How does a small helical protein grip a surface where greasy side chains sit among exposed backbone groups and charges? It has to cover the nonpolar patches without stranding polar atoms away from both water and a partner. Here that surface belongs to a lipoprotein, and the binder is a 94-residue miniprotein.

Target sequence: MTEPLTTDQERAQLLANGRDRAAGRAIDPLPVVRLFTPDAHATWLLAALDPADGDTAFGVMDVGIGMPELGHIKLSDLASIVGPNKLPVMRDRYFQAVRPLSEYLRLAQENGSIVD

Starting binder: SKKRRKVLKKMMRAVMGPVRKEFKKLTLSQQLMVASIVQEILEGILEDMLAGGDDEDDFDEDEVVEPYKNSPDAEIVNKFVYNLIAYVKELDKQ

The two are predicted to dock like this:
């Protein structure tokens, strides 16, 4: 069975972080959800969701080219893609952030891919 | 192996760095497709570089990555990747 990309609790936290970011408050939140391609090498650590559209997420983007970076991506786009073996993007059900987003970015750039 | 994966990430960065600007103009689906194709090519190159050698983890990462970067294979792959990105982008205009 296909699960949604975020739980209701994750979505609420993403939106709360998005409102803080839009208001200019602290922009180094803990990532909320980890998404990945099970049949490819892409991973996304999402920390905020734009309250204006409820769709544009902010976080660390790692599309599997050794160059993870901060960026934006639409959840609707992530929901629409499949990997080379027709598997969709999946949510890591066991992800719990242990670092702020800036540290995940730093470590990911050192490693060439997002770390646990 | 962890060492093979680390070398492949360094090779990927070396190939994709010069074309990053053009790569980012692709859609997400196109980016994943290009990344997957390049990954497979580099895996094959790494396998050839390690053939006739010892067991999987008996190599120095720097003794693999630097020779690759300076080899004719790297130039060929870089040219291929530039053309692949341009080709994939042009298909969407038709």

All structures and binding effects here are computed, and none has been measured. Each step mutates the working design, the best so far, and is compared with it. Residues are the binder's unless assigned to the target.

## Step 1

What does p.Arg20Met/p.Phe23Ser/p.Leu28Met/p.Ala35Asp do to the starting design? Computed binding goes down sharply. Originally, Arg20 forms a salt bridge with target Glu69, Phe23 covers target Val63 and Ile65, and Leu28 rests on target Trp44, Ile73 and Ile81. The mutant has no reliable pose, so lost charge and lost nonpolar bulk are only suspects.

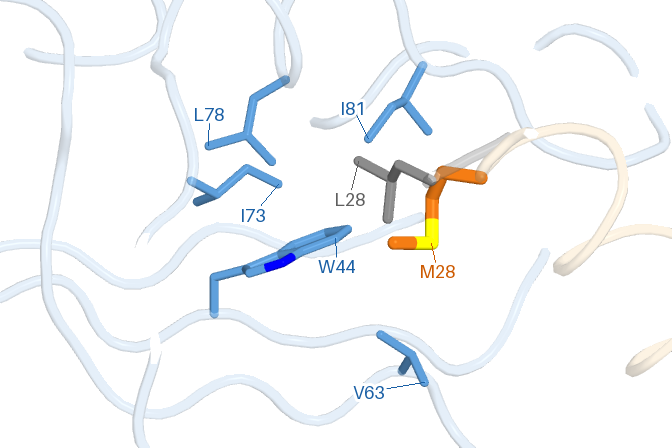
Close-up of p.Leu28Met with target Trp44, Ile73 and Ile81, showing the old side chain in gray, the new in orange and the target in blue. The close-ups each come from a single predicted structure, whose polar contacts are dashed; only those that persist from model to model count as bonds in the text.

## Step 2

How does p.Arg13Ile/p.Leu32Pro fare? Computed binding goes down. Arg13 hydrogen-bonds to the backbone of target Gly66 and Gln109, whereas isoleucine merely touches Gly66. Pro32 settles against target Thr37 and Ala42, but proline lacks a backbone NH and may strain the third helix.

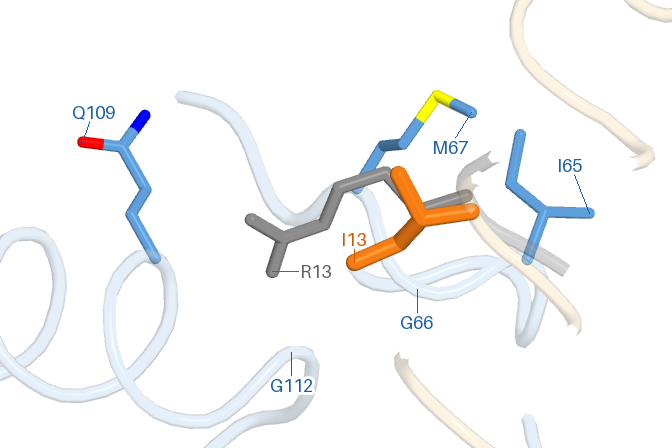
p.Arg13Ile beside target Gly66, Met67 and Gln109.

## Step 3

What follows from p.Met12Phe/p.Arg20Lys/p.Lys24Glu/p.Ser36Thr? Computed binding falls. Lys20 preserves its position's salt bridge to target Glu69, but Glu24 replaces an attraction to that residue with a like charge. Repulsion plausibly outweighs the new contacts of Phe12 with target Gly64 and Thr36 with target Pro84.

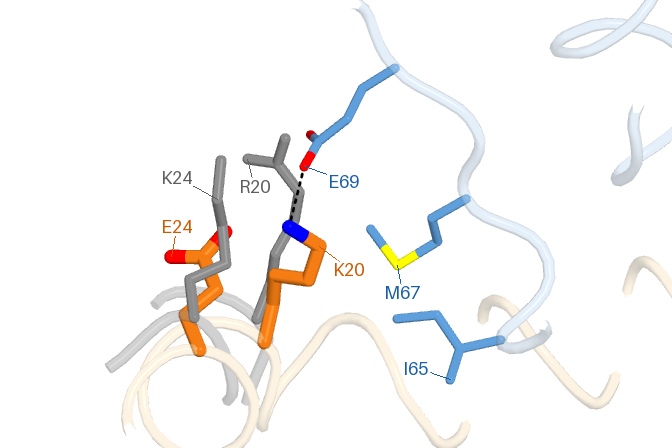
p.Arg20Lys/p.Lys24Glu around target Glu69.

## Step 4

What about p.Arg13Lys/p.Ser29Gln? Computed binding goes up, and this becomes the working design. Lys13 stays against target Met67 without arginine's hydrogen bonds. Where Ser29 only grazes target Ile81, the longer glutamine lies against it and hydrogen-bonds to the backbone of target Val82. That reach may explain the gain, though neither mutation is tried alone.

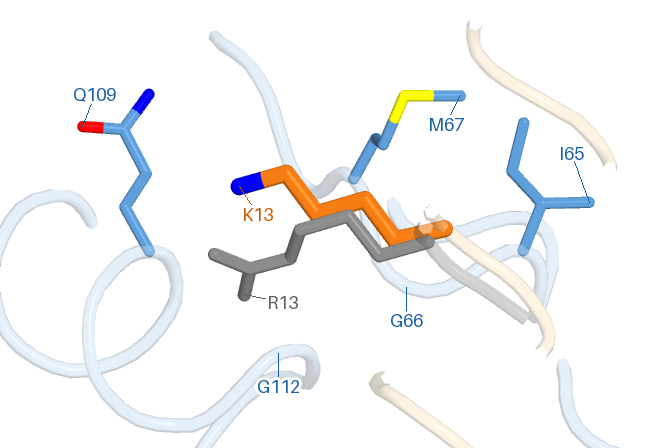
p.Arg13Lys beside target Gly66, Met67 and Gln109.

## Step 5

Does p.Lys9Ala/p.Gln31Phe help? Computed binding drops steeply. Ala9 cannot make lysine's hydrogen bonds to target Ser113 and the Asn111 backbone. Phe31 reaches target Val63 and Ile65, while Phe23 loses Val63 and Lys24 loses its salt bridge. The new ring may be crowding an occupied patch.

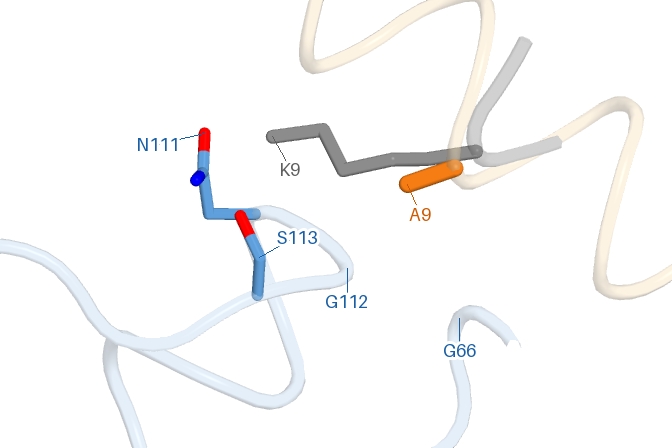
p.Lys9Ala with target Asn111, Gly112 and Ser113.

## Step 6

What is the effect of p.Met12Leu/p.Lys13Glu/p.Phe23Tyr/p.Glu43Ala? Computed binding goes down. Positions 12, 13 and 23 keep their partners among target Val63, Ile65 and Met67. Lys9 loses its bond to target Asn111 and Leu32 leaves target Thr37, but the contacts do not single out a cause.

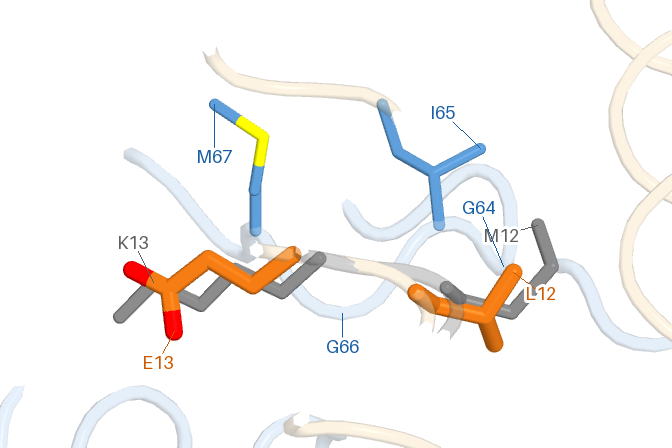
p.Met12Leu/p.Lys13Glu along target Ile65 and Met67.

## Step 7

Where does p.Lys13Leu/p.Phe23Tyr/p.Gln29Val/p.Glu43Asp lead? To a large fall in computed binding. Leu13 and Tyr23 retain their contacts, but short, nonpolar Val29 cannot bond to the target's Val82 backbone and scarcely reaches Ile81. Leu28 also leaves target Asp77 and Leu78, suggesting that this end of the helix loosens.

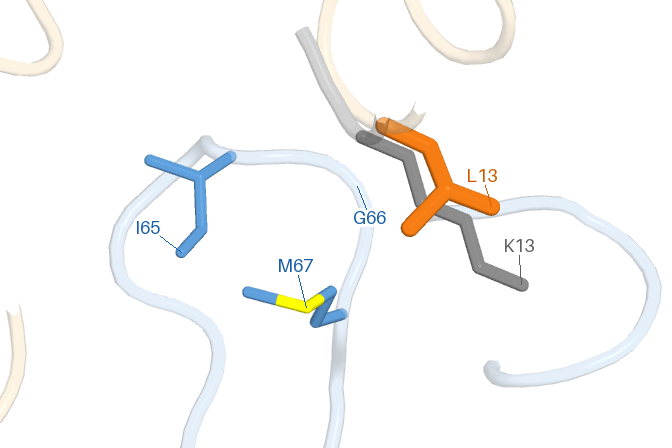
p.Lys13Leu near target Ile65 and Met67.

## Step 8

What happens with p.Met12Leu/p.Leu28Ser? Computed binding holds about level, and the working design stays. Leu12 covers target Ile65 as methionine does. Ser28 keeps target Ile81 but gives up Ile73, Asp77 and Leu78, so leucine's broad contact seems to matter less than its extent suggests.

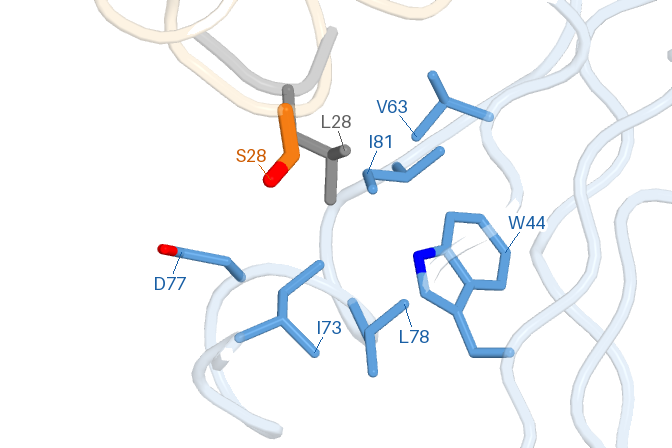
p.Leu28Ser with target Ile73, Asp77, Leu78 and Ile81.

## Step 9

How about p.Lys9Thr/p.Gly17Leu/p.Leu32Tyr/p.Glu43Tyr? Computed binding declines. Tyr32 spreads beyond leucine's partners, target Thr37 and Ile81, and hydrogen-bonds to target Asp39, while Leu17 meets target Met67. Thr9, however, loses lysine's hydrogen bonds. Touching more of the target does not guarantee a better fit.

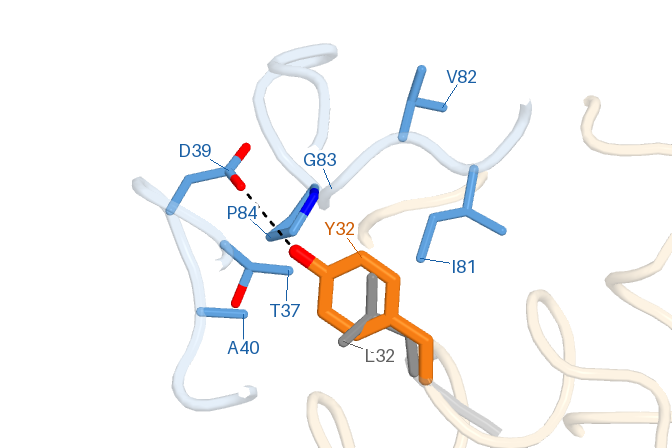
p.Leu32Tyr among target Thr37, Asp39 and Ile81.

## Step 10

What comes of p.Arg20Tyr/p.Leu32His? Computed binding goes down by a wide margin. Tyr20 trades the salt bridge to target Glu69 for a hydrogen bond and adds contact with target Ile65. His32 leaves target Thr37 and Ile81 for Ala40, so a polar ring may suit leucine's place poorly.

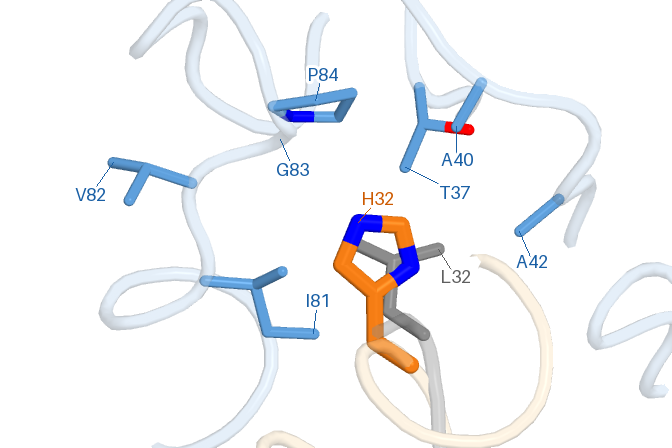
p.Leu32His with target Thr37, Ala40 and Ile81.

## Step 11

Does p.Arg20Lys/p.Glu75Lys make a difference? Computed binding barely moves. Like arginine, Lys20 lies on target Met67 and pairs with target Glu69, and position 75 has no lasting target contact. This makes Lys20 an unlikely cause of the fall in step 3.

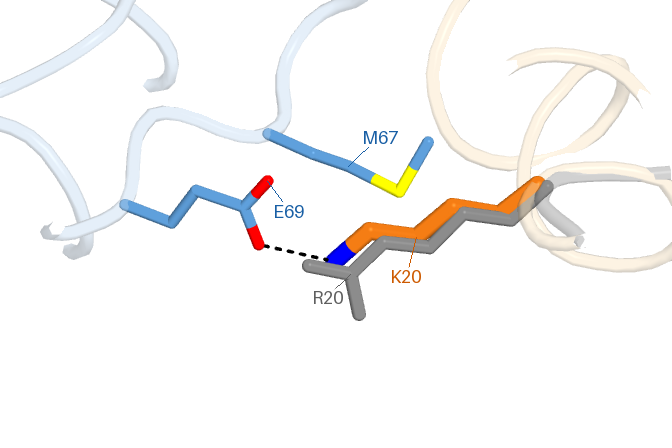
p.Arg20Lys with target Met67 and Glu69.

## Step 12

What does p.Lys9Asn/p.Arg20Tyr/p.Gln39His/p.Phe59Tyr bring? Computed binding goes up, and all four mutations enter the working design. Asn9 keeps lysine's hydrogen bonds, and His39 adds one to target His41, which glutamine only touches. Tyr20 covers target Ile65 and Met67 while bonding to Glu69, and Tyr59 lies off the interface. Credit cannot be divided, but Tyr20's presence here points to His32 as the trouble in step 10.

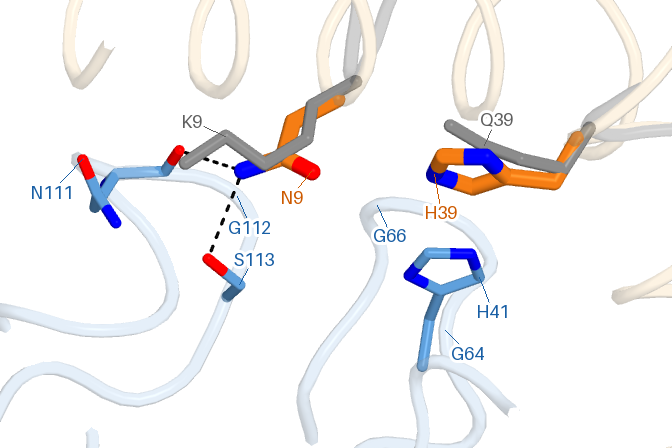
p.Lys9Asn/p.Gln39His with target His41, Asn111 and Ser113.

## Step 13

How does p.Tyr20Phe/p.Phe23Leu/p.Leu28Trp/p.Gln29Asn compare? Computed binding slips down. Phe20 lacks the hydroxyl that bonds to target Glu69, and the smaller Leu23 loses target Val63. Trp28 shifts toward target Met61 and Val63, and Asn29 adds a bond to the target's Ser80 backbone, apparently without making up the loss.

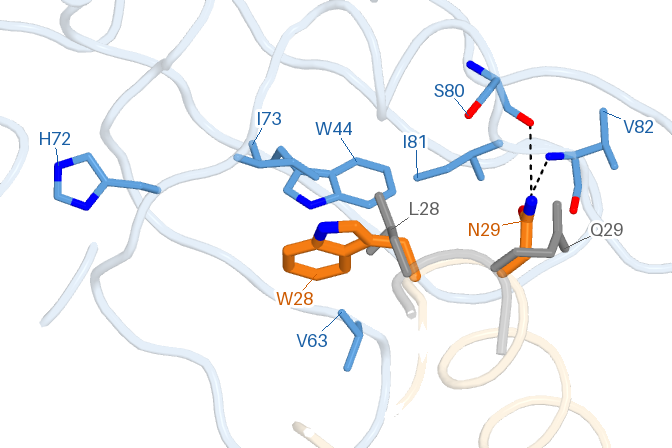
p.Leu28Trp/p.Gln29Asn with target Val63, Ser80 and Val82.

## Step 14

What results from p.Asn9Ala/p.Val15Ala/p.Met16Val/p.Gly17Glu? Computed binding is essentially unchanged. Ala9 loses asparagine's hydrogen bonds, while Lys10 gains one to the target's Glu110 backbone. Val16 still covers target Ile65, and Glu17 reaches target Met67. The bonds at position 9 look dispensable here, which casts more suspicion on Phe31 in step 5.

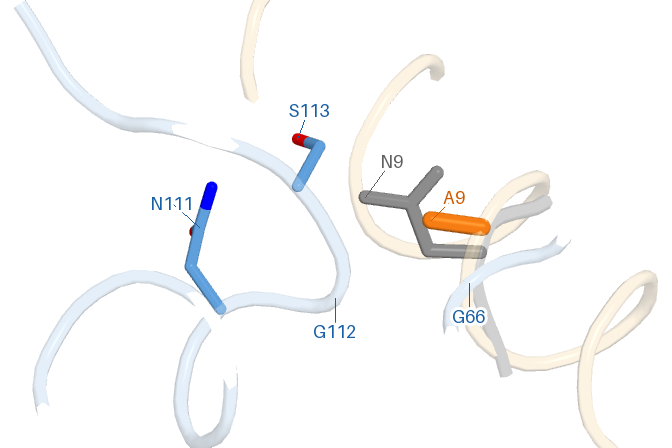
p.Asn9Ala with target Asn111, Gly112 and Ser113.

## Step 15

What does p.Ala14Thr/p.Ser36Asp change? Computed binding stays much the same. Position 14 makes no stable target contact, and Asp36, like serine, only skims the target near Pro84. Such a marginal position probably leaves the new charge exposed to water.

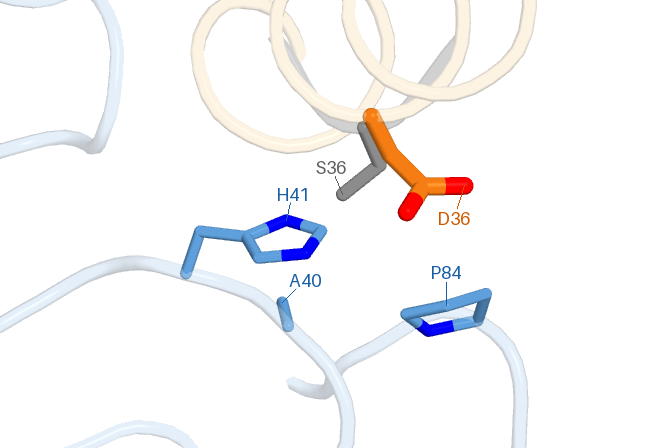
p.Ser36Asp near target Ala40, His41 and Pro84.

## Step 16

Does p.Ala35Ser/p.Glu40Ala matter? Computed binding remains level. Ala35 hardly meets the target, whereas serine hydrogen-bonds to the backbone of target Val63 and Gly64. These bonds may simply replace ones to water. Position 40 has no persistent contact either way.

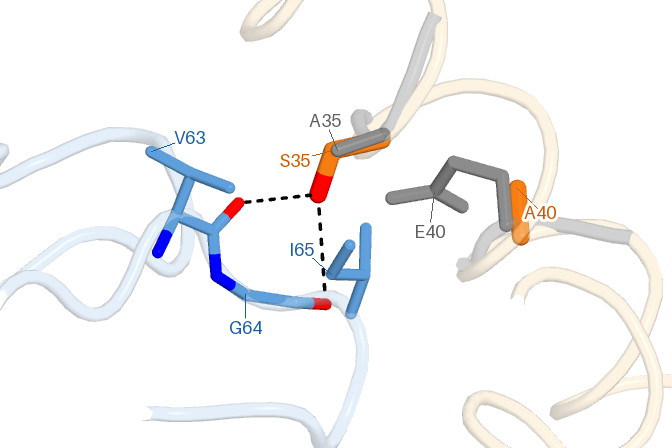
p.Ala35Ser/p.Glu40Ala with target Val63, Gly64 and Ile65.

## Step 17

And p.Gly17Glu/p.Ala35Ser? Computed binding shows no clear shift. Glu17 lies against target Met67, which glycine only brushes, and Ser35 repeats its backbone bonds. Arg5 loses a hydrogen bond to target His41, possibly offsetting any gain.

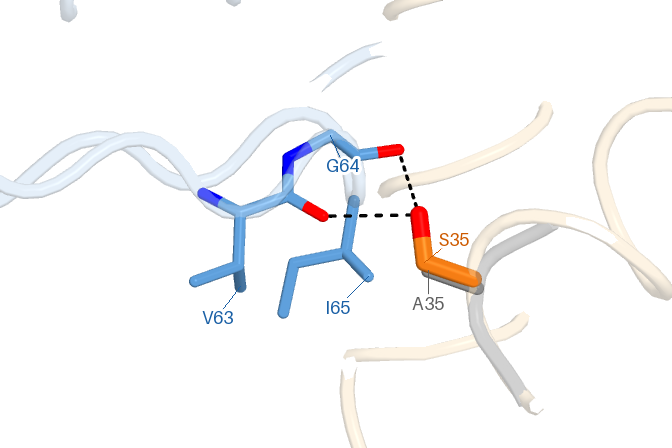
p.Ala35Ser beside target Val63, Gly64 and Ile65.

## Step 18

What happens on making p.Lys13His/p.Phe23Val/p.Gln29Tyr/p.Leu32Tyr? Computed binding goes far down. His13 loses the backbone-to-backbone bond that Lys13 makes with target Ile65, Val23 loses target Val63, and Tyr29 loses its hold on target Ile81 and Val82. Tyr32 reaches more residues than leucine, but seemingly cannot offset losses across all three helices.

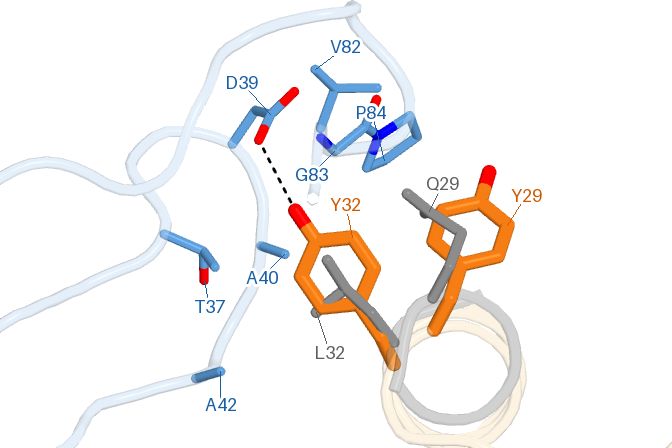
p.Gln29Tyr/p.Leu32Tyr with target Thr37, Val82 and Pro84.

## Step 19

What does p.Ala35Ser/p.Tyr82Arg do? Computed binding is about the same. Ser35 again bonds to target Val63 and Gly64, Arg5 lets go of target His41, and position 82 stays off the interface. With three different companions, Ser35 brings no net gain.

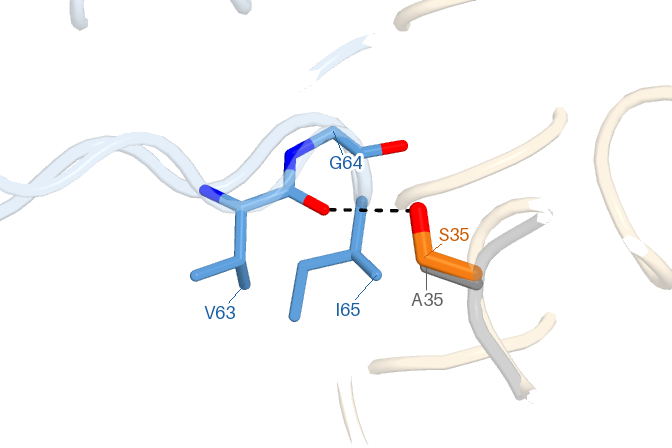
p.Ala35Ser with target Val63, Gly64 and Ile65.

## What this target wants

The best design is that of step 12, which also carries the step 4 mutations. Its computed binding exceeds that of the start, and its interface is predicted with confidence.

Final binder: SKKRRKVLNKMMKAVMGPVYKEFKKLTLQQQLMVASIVHEILEGILEDMLAGGDDEDDYDEDEVVEPYKNSPDAEIVNKFVYNLIAYVKELDKQ

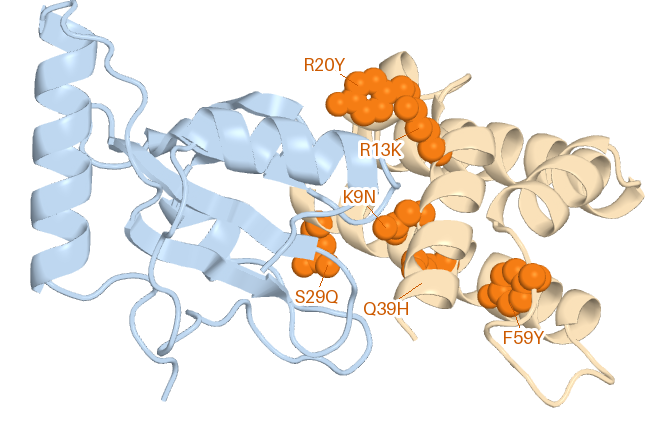
The final complex, with the target in pale blue, the binder in pale orange and side chains that differ from the start as orange spheres.

Because mutations come in groups, preferences at single positions are inferences. The predictions favor nonpolar cover for target Val63, Ile65 and Met67, from Phe23, aliphatic residues at 12 and 16, and the long chain of Lys13. Beside this patch, target Glu69 suits positive Lys24 and a hydrogen-bond donor at 20, whether tyrosine, arginine or lysine.

On the third helix, they favor Gln29 reaching the target's Val82 backbone, Leu32 against target Thr37, and His39 bonding to target His41. Positions 9 and 28 can accept smaller side chains despite their contacts, and extra hydrogen bonds from 35 add little.

The changes to avoid are a negative charge at 24, an aromatic ring at 31, and replacement of Phe23 or Leu32, since computed binding goes down in every variant that includes one.